The binder covered a largely helical surface of an OsmC family peroxiredoxin from Acidobacteriota, where a patch of alanines and an isoleucine lay between charged side chains and a neighboring loop.

Target sequence: MTTVILGKSSGAAATSAGRREQRHRTDRNFDVSTIFKAVIEHVTHTTSKATVRTHTFLVDRAVAKGGLDLGPAGGEYMPVSLGGCFTSHLLAAIRAREAKVTNVRVAVTGTLDGAPERFTAFTMDVSAECQDPELVRKLITIAGRACQVLNTLRHVVPIAITYEGSPVELTEAAAAR

Starting minibinder, 63 residues: MSKDDFLSRLKKLSDDDLVAGLQLLFFLEAQGYTDADFNDPKSPAHQRMERYLRAVAEARAAA

Predicted structure:
């Protein structure tokens, strides 16, 4: 199910507005926002079913925590969401630059710590085969800047990105809080 | 123009324009536009992609 809210937003944001230039933001058509929706329904014991559009999957707890382990824990979907969003943007950037990159893999961790417990860090390690590793590093930067999940989380938690173990810095830090 | 065609037309743009182009493309997909919409010159999705490319070209020419 796709939900679209059509609004007459005067938009918002650009503090230095009158003069430039967020020229590509003026391409936002009709001030419409996008809403992602998930419905979570209890199935049995510790198992829930999540529905997103036409897709269903299970959410559960590990056996060691008293669950049935019939699906990832809810918190484990955080690294899935971050990695999935990033990977989709990376593949699109690879396509747009016609880069000869194969075997893309993105391994994501989220560290839980503190009281009350929260994610305090994420890492994303990208591996891929390419004869031009500097191009891959640039594509990773482009993907990270475009990725809405990363842009959301980087306001509240450090996210470290590496290409085959070597750090990649996102140069677009202006959106950081 | 198809999604692949749009991505190809981003090839020579600056990194900033590629970031914005990707954000536009993914926004349109999240709105529910299909491949048919991207290919239909009369659809809002197709027209929005063309408008973006034109705006970038005009901004570059003015610089």
């Amino acid at each position: 199910m796709t939900t679209v809210i059509l609004g007459k937003s005067s938009g918002a944001a650009a503090t230095s507005a009158g003069r430039r230039e967020q020229r590509h933001r003026t391409d936002r058509n009709f001030d419409v926002s996008t809403i992602f929706k998930a419905v979570i329904e209890h199935v049995t014991h510790t198992t829930s079913k999540a529905t997103v559009r036409t897709h269903t999957f299970l959410v559960d707890r590990a056996v060691a925590k008293g669950g049935l382990d019939l699906g990832p824990a809810g918190g484990e979907y955080m690294p899935v969401s971050l990695g999935g969003c990033f990977t989709s943007h990376l593949l699109a950037a690879i396509r747009a630059r016609e880069a000869k990159v194969t075997n893309v893999r993105v391994a994501v961790t989220g560290t839980l710590d503190g009281a009350p417990e929260r994610f305090t860090a994420f890492t994303m390690d990208v591996s891929a085969e390419c004869q031009d590793p500097e191009l891959v590093r640039k594509l990773i930067t482009i993907a990270g800047r475009a990725c809405q999940v990363l842009n959301t989380l980087r306001h509240v938690v450090p996210i470290a990105i590496t290409y085959e173990g070597s750090p990649v810095e996102l140069t677009e830090a202006a959106a950081a809080r | 123009m198809s999604k692949d065609d749009f991505l190809s037309r981003l090839k020579k743009l600056s990194d900033d324009d590629l970031v914005a182009g990707l954000q536009l493309l993914f926004f349109l997909e999240a709105q529910g536009y299909t491949d048919a919409d991207f290919n239909d010159p009369k659809s809002p999705a197709h027209q929005r992609m063309e408008r973006y490319l034109r705006a970038v070209a005009e901004a570059r020419a003015a610089a």

The binder's second helix supplied most of the interface, lying across target A92, A93, I142 and A146 and reaching the target loop around V32. Its first helix met the target from R95 to E98. All structures and binding effects described here were predicted by computation, and none was measured in an experiment. Each trial made substitutions in the working design, meaning the best binder so far.

The first trial made R51→A in the binder's fourth helix, where the arginine had no lasting contact with the target. Predicted binding was improved, and the substitution was kept. Alanine made no stable contact either, but the binder shifted on the target, so the effect was probably indirect.

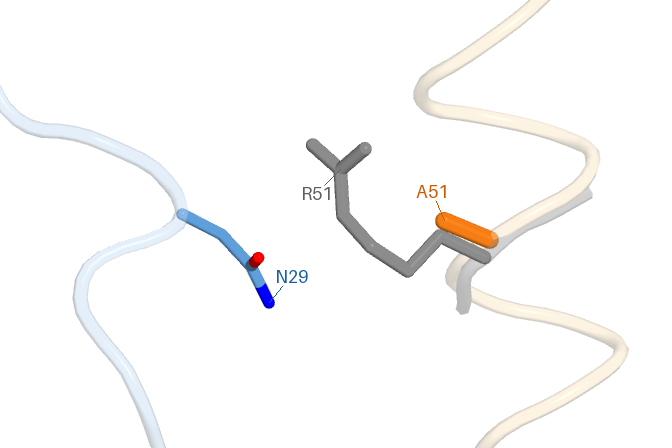
R51→A near target N29, with the old side chain in gray, the new one in orange and the target in blue. Throughout, dashed lines are the polar contacts of just the one model drawn; a bond that most other predictions lack is treated as absent in the text.

K12→D reversed the charge of a binder loop residue that only grazed target R97. Predicted affinity was higher, and this variant became the working design. The aspartate also just brushed R97, while the binder moved and its F27 regained a starting contact with target V32. A negative charge may suit the arginine's neighborhood better, although no salt bridge formed.

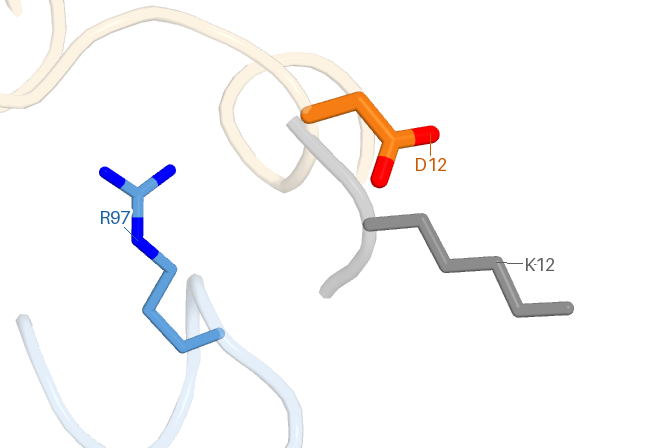
K12→D beside target R97.

G32→M put a long side chain on a binder loop glycine that had no steady partner on the target. The change was predicted to be strongly deleterious and was discarded. The variant could not be placed on the target with confidence. Glycine allows backbone angles that other residues resist, and this loop may have needed them.

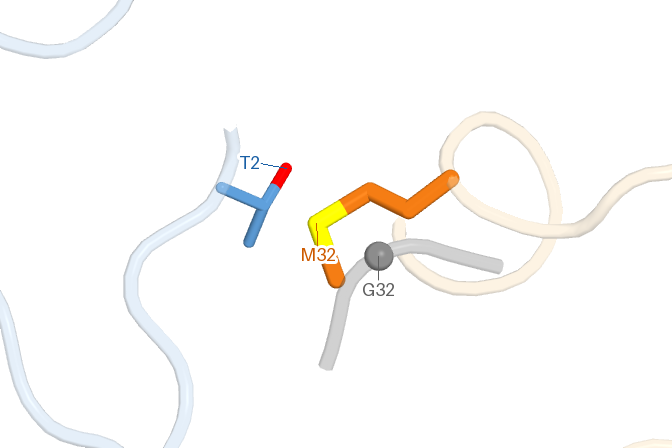
G32→M near target T2, with the variant overlaid on the earlier pose.

In the second helix, Q23→I replaced a glutamine that rested against target A146. Predicted binding was greatly reduced, so glutamine stayed. No reliable complex emerged to explain the loss, but a branched, nonpolar side chain may fit poorly where a flexible, polar one had been.

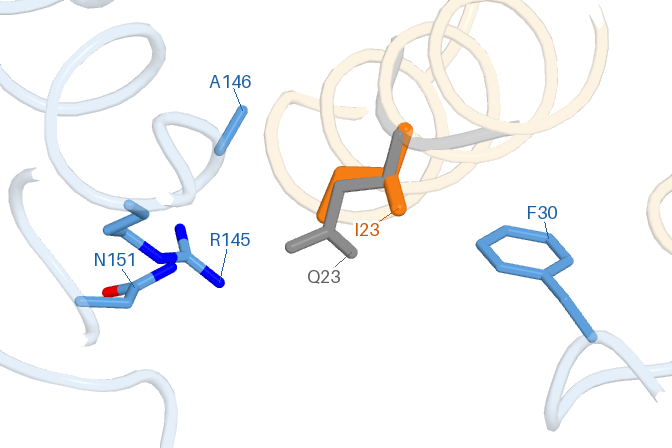
Q23→I overlaid on the earlier pose, near target F30, R145, A146 and N151.

R48→T shortened a fourth-helix residue that lightly touched target T26, D27, F30 and D31. This was predicted to be neutral and was not adopted. The binder shifted and threonine kept no steady contact, suggesting that the arginine's glancing contacts had contributed little.

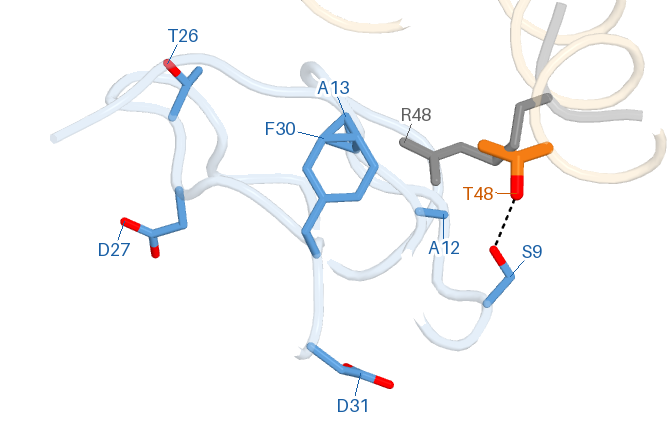
R48→T with nearby target residues, including T26, D27, F30 and D31.

The next trial combined K11→Q and L13→Q. Both original residues hydrogen-bonded to target R97 through the backbone, and the lysine also lay against target R97 and E98, forming a salt bridge with the latter. Predicted binding was essentially unchanged, and neither substitution was kept. Both hydrogen bonds survived, and Q11 preserved the packing without the salt bridge. Binder L18 and L22 gained contacts with target A96 and A146, respectively. The salt bridge thus seemed dispensable, at least in this combination.

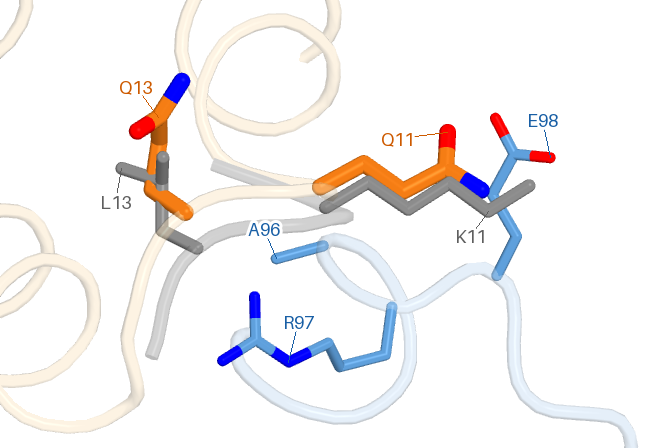
K11→Q and L13→Q beside target A96, R97 and E98.

L18→V and F27→V shrank two side chains of the second helix. The leucine had touched target R97 and I142, and the phenylalanine target F30 and V32. Predicted affinity stayed about level, and the working design was retained. V18 held on to I142, while V27 only skimmed target T34. As the binder shifted, its L10 traded a backbone hydrogen bond to target R97 for packing against target A96, a rearrangement that may have offset the lost contacts.

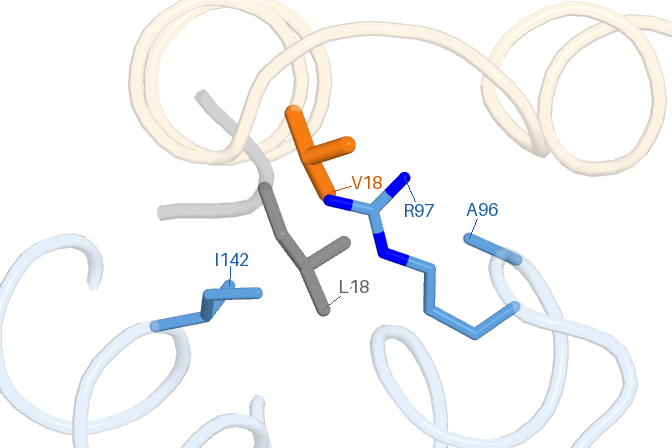
L18→V among target A96, R97 and I142.

F26→D exchanged an aromatic ring lying on target S88, H89 and A92 for a short acid. Predicted affinity was far lower, and the variant was dropped. Its position on the target was uncertain. Aspartate probably could not cover the same surface, and burying a charge carries the cost of stripping away its water.

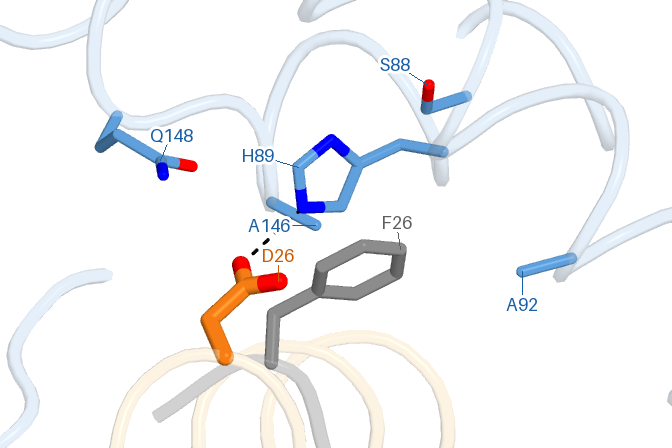
F26→D overlaid on the earlier pose, near target S88, H89 and A92.

K11→A cut back the lysine that packed against target R97 and paired with target E98. Predicted binding was reduced, so lysine remained. Alanine retained only the backbone hydrogen bond to R97, and binder S14 added another in a shifted pose. Since glutamine had been tolerated here in a double substitution, the lost packing may have mattered more than the lost charge.

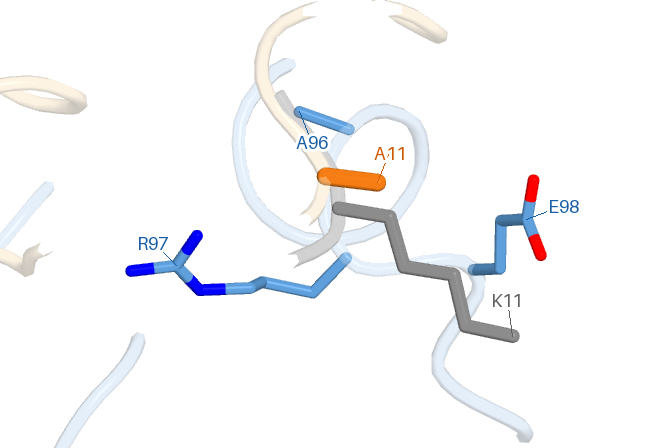
K11→A next to target A96, R97 and E98.

A20→D placed an acid in the second helix, where alanine had made faint contact with target R28. The substitution was predicted to be neutral and was left out. Aspartate did form a salt bridge with R28. Exposed ion pairs often gain little over the interactions each partner already has with water, which may have been the case here.

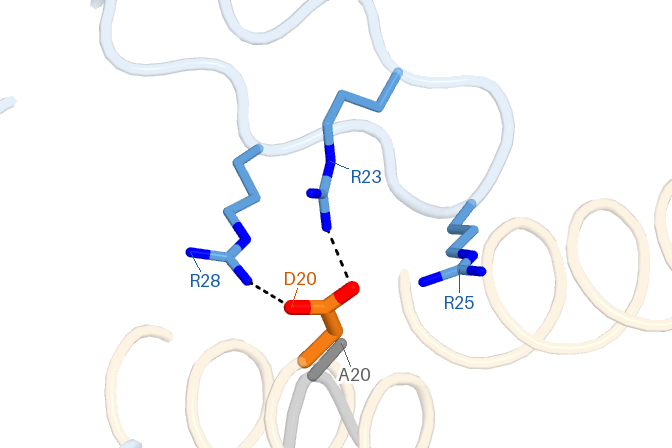
A20→D with target R23, R25 and R28.

In the first helix, L7→F enlarged a leucine that sat against target R95 and A96. Predicted binding was about unchanged, and the working design kept leucine. The ring additionally reached target A92, while the binder shifted and its L10 exchanged the hydrogen bond to target R97 for contact with A96. These gains and losses may have canceled.

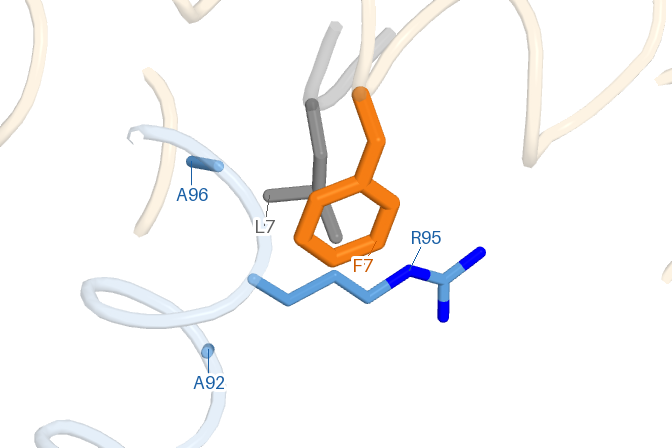
L7→F against target A92, R95 and A96.

K11→A was then paired with F27→R, altering both the lysine beside target R97 and E98 and the ring on target F30 and V32. The pair was predicted to be deleterious and was rejected. In a shifted pose, A11 kept only its backbone hydrogen bond, and R27 hydrogen-bonded to the backbone of V32. K11→A alone had given a similar result, so the arginine need not have caused the loss, though it did not rescue it.

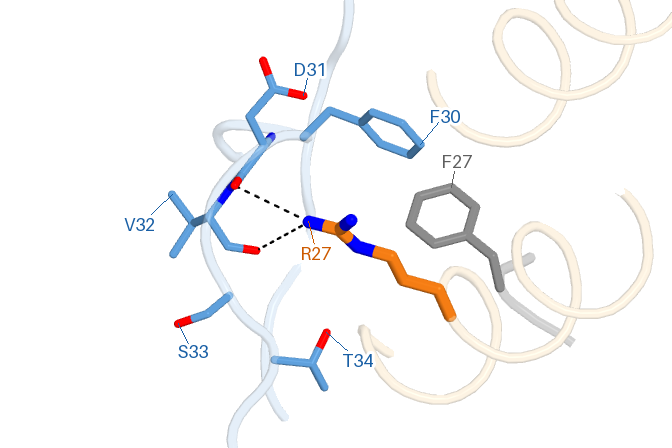
F27→R along the target loop from F30 to T34.

D15→R reversed the charge of a second-helix aspartate that formed salt bridges with target R97 and K138 and touched target I142. Predicted binding was sharply reduced, and aspartate was retained. No dependable pose was obtained. The likely cause was repulsion, since a bulky positive side chain would face two positive target residues.

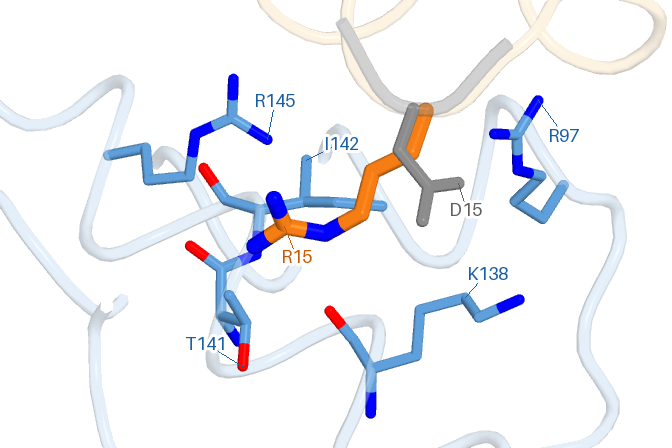
D15→R overlaid on the earlier pose, near target R97, K138, I142 and R145.

Another trial joined K3→E, at a binder position without stable target contact, to L7→F, at the leucine on target R95 and A96. Together they were predicted to be beneficial, and both entered the working design. E3 found no steady partner, and F7 again reached target A92. Binder D5 took over from D4 in the salt bridge to R95, and binder S8 gained a hydrogen bond to target E98. Binder L10 again swapped its bond to target R97 for packing on A96, and D15 drew away from target K138. Because L7→F alone had been neutral, K3→E apparently contributed, perhaps by making the binder's N-terminus more acidic near R95. Whether it needed the phenylalanine was not tested.

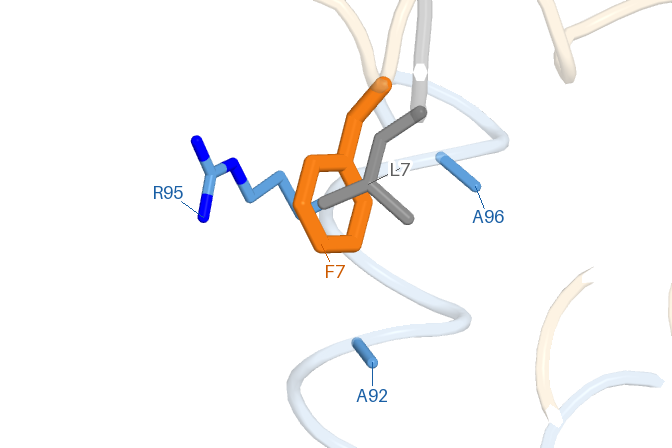
L7→F, made together with K3→E, beside target A92, R95 and A96.

L22→H and F26→S introduced polar residues where leucine had covered target A92 and A93 and phenylalanine had covered target S88, H89 and A92. Predicted affinity was much lower, and both were discarded. The binder had no well-defined placement. Loss of central hydrophobic packing was a plausible cause, consistent with F26→D, but the two substitutions' shares could not be separated.

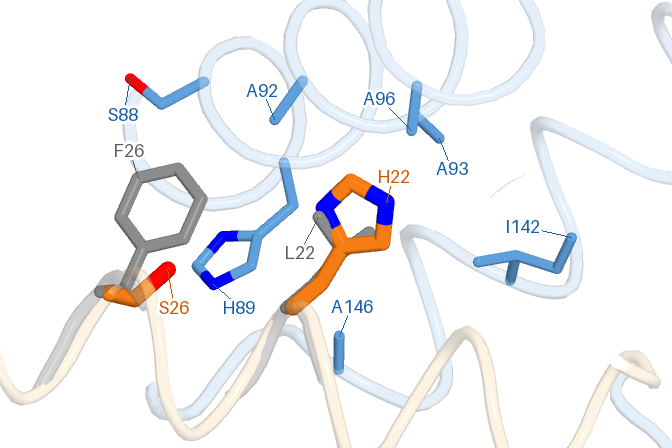
L22→H and F26→S overlaid on the earlier pose, near target S88, H89, A92 and A93.

Q23→Y put an aromatic ring in place of the glutamine on target A146. Predicted binding was reduced, and the substitution was not kept. Tyrosine made only marginal contact with A146, although binder D15 recovered its salt bridge to target K138. The rigid ring may have fitted this site less well than glutamine.

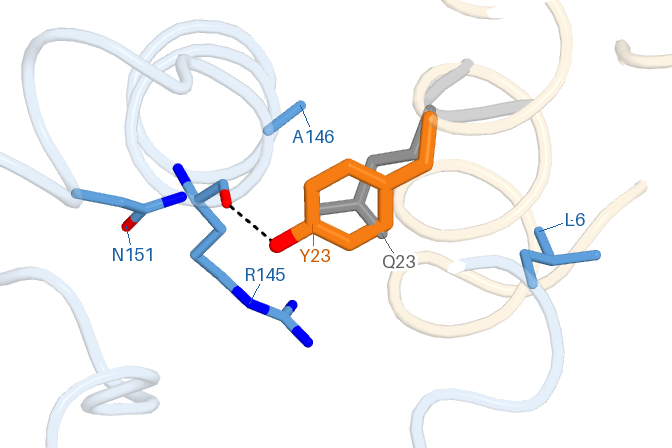
Q23→Y near target R145, A146 and N151, with the old binder overlaid on the new pose.

Q23→F tried the same ring without its hydroxyl at that contact with target A146. It was predicted to be strongly deleterious, and glutamine again stayed. F23 packed against A146, as did binder L22, and binder D15 re-engaged target K138, while binder K11 lost its packing on target R97. These contacts did not explain so large a loss. Taken with isoleucine and tyrosine, the result suggested a preference for a slender, polar side chain.

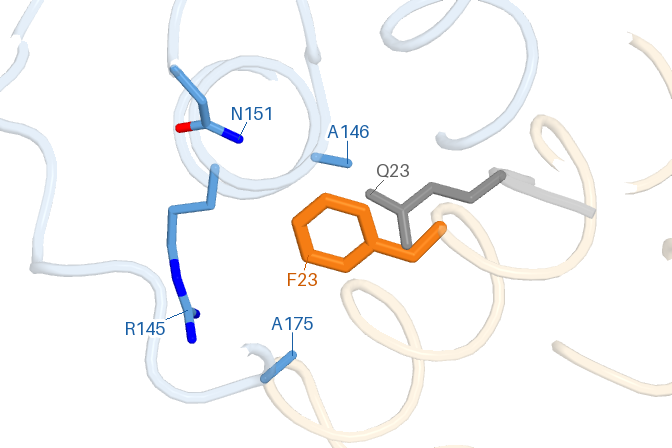
Q23→F among target R145, A146, N151 and A175.

D35→E lengthened a third-helix acid that formed a salt bridge with target R95. Predicted affinity was much the same, so aspartate was kept. The bridge persisted through a shift in pose, suggesting that either length could serve.

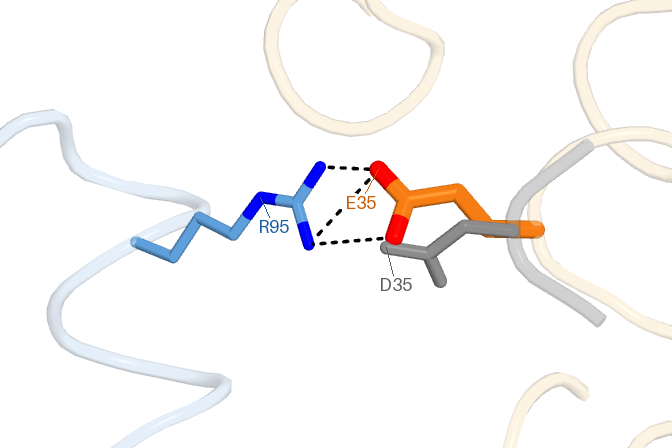
D35→E facing target R95.

S8→I and K11→D changed two first-helix residues. The serine had hydrogen-bonded to target E98, and the lysine had paired with E98 while also engaging target R97. Predicted binding was greatly reduced, and neither was adopted. I8 merely brushed target T3, while D11 made backbone hydrogen bonds with target A96 and R97 but brought its negative charge close to E98. The binder shifted, and although its D15 regained target K138, D5 lost its bridge to target R95 and F7 came off target A92 and R95. Charge repulsion and the missing serine bond may both have displaced the helix.

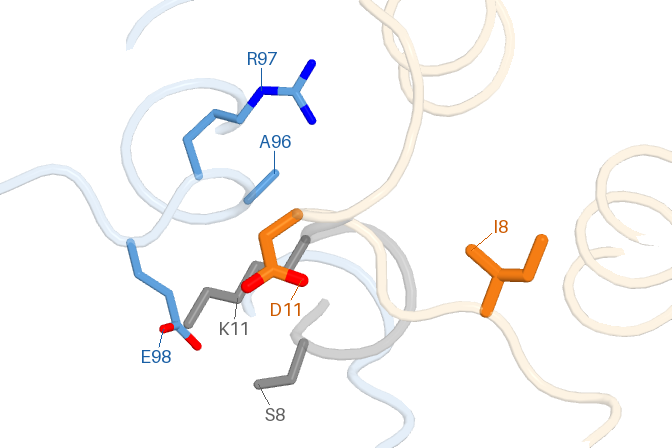
S8→I and K11→D near target A96, R97 and E98, with the old binder overlaid on the new pose.

The best design overall carried K3→E, L7→F, K12→D and R51→A. Its predicted binding was greatly improved over the start, and its interface was modeled with confidence.

Final sequence: MSEDDFFSRLKDLSDDDLVAGLQLLFFLEAQGYTDADFNDPKSPAHQRMEAYLRAVAEARAAA

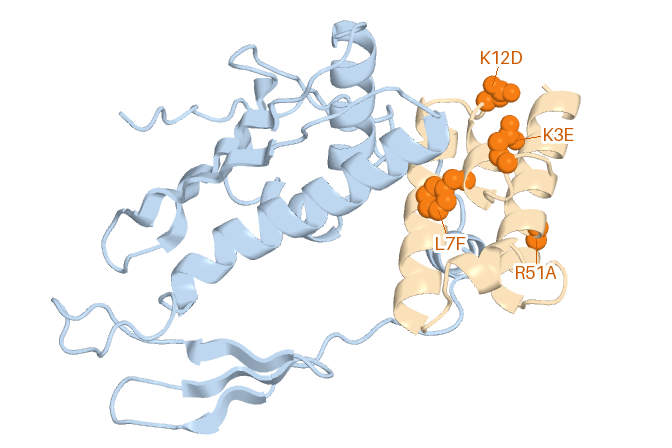
The final complex, with the target in pale blue, the binder in pale orange and the substituted side chains as orange spheres.

On this target, the predictions favored a hydrophobic binder face bordered by complementary charges. Binder V19, L22 and F26 covered the patch around target A92, A93, I142 and A146, with F7 alongside, and both variants that made position 26 polar fared very badly. At the rim, the favored residues were an acid at binder position 15 near target R97 and K138, glutamine at 23, and a long side chain such as lysine at 11, against target R97 and E98. Binder D5, D16 and D35 paired with target arginines, whereas an extra salt bridge from position 20 added nothing evident, and positions 18 and 27 tolerated valine together. Every accepted step removed a positive residue with little or no direct contact, so positions outside the interface also deserved attention. The predictions argued against arginine at 15, alanine or possibly an acid at 11, isoleucine or aromatic rings at 23, and methionine in place of the loop glycine at 32.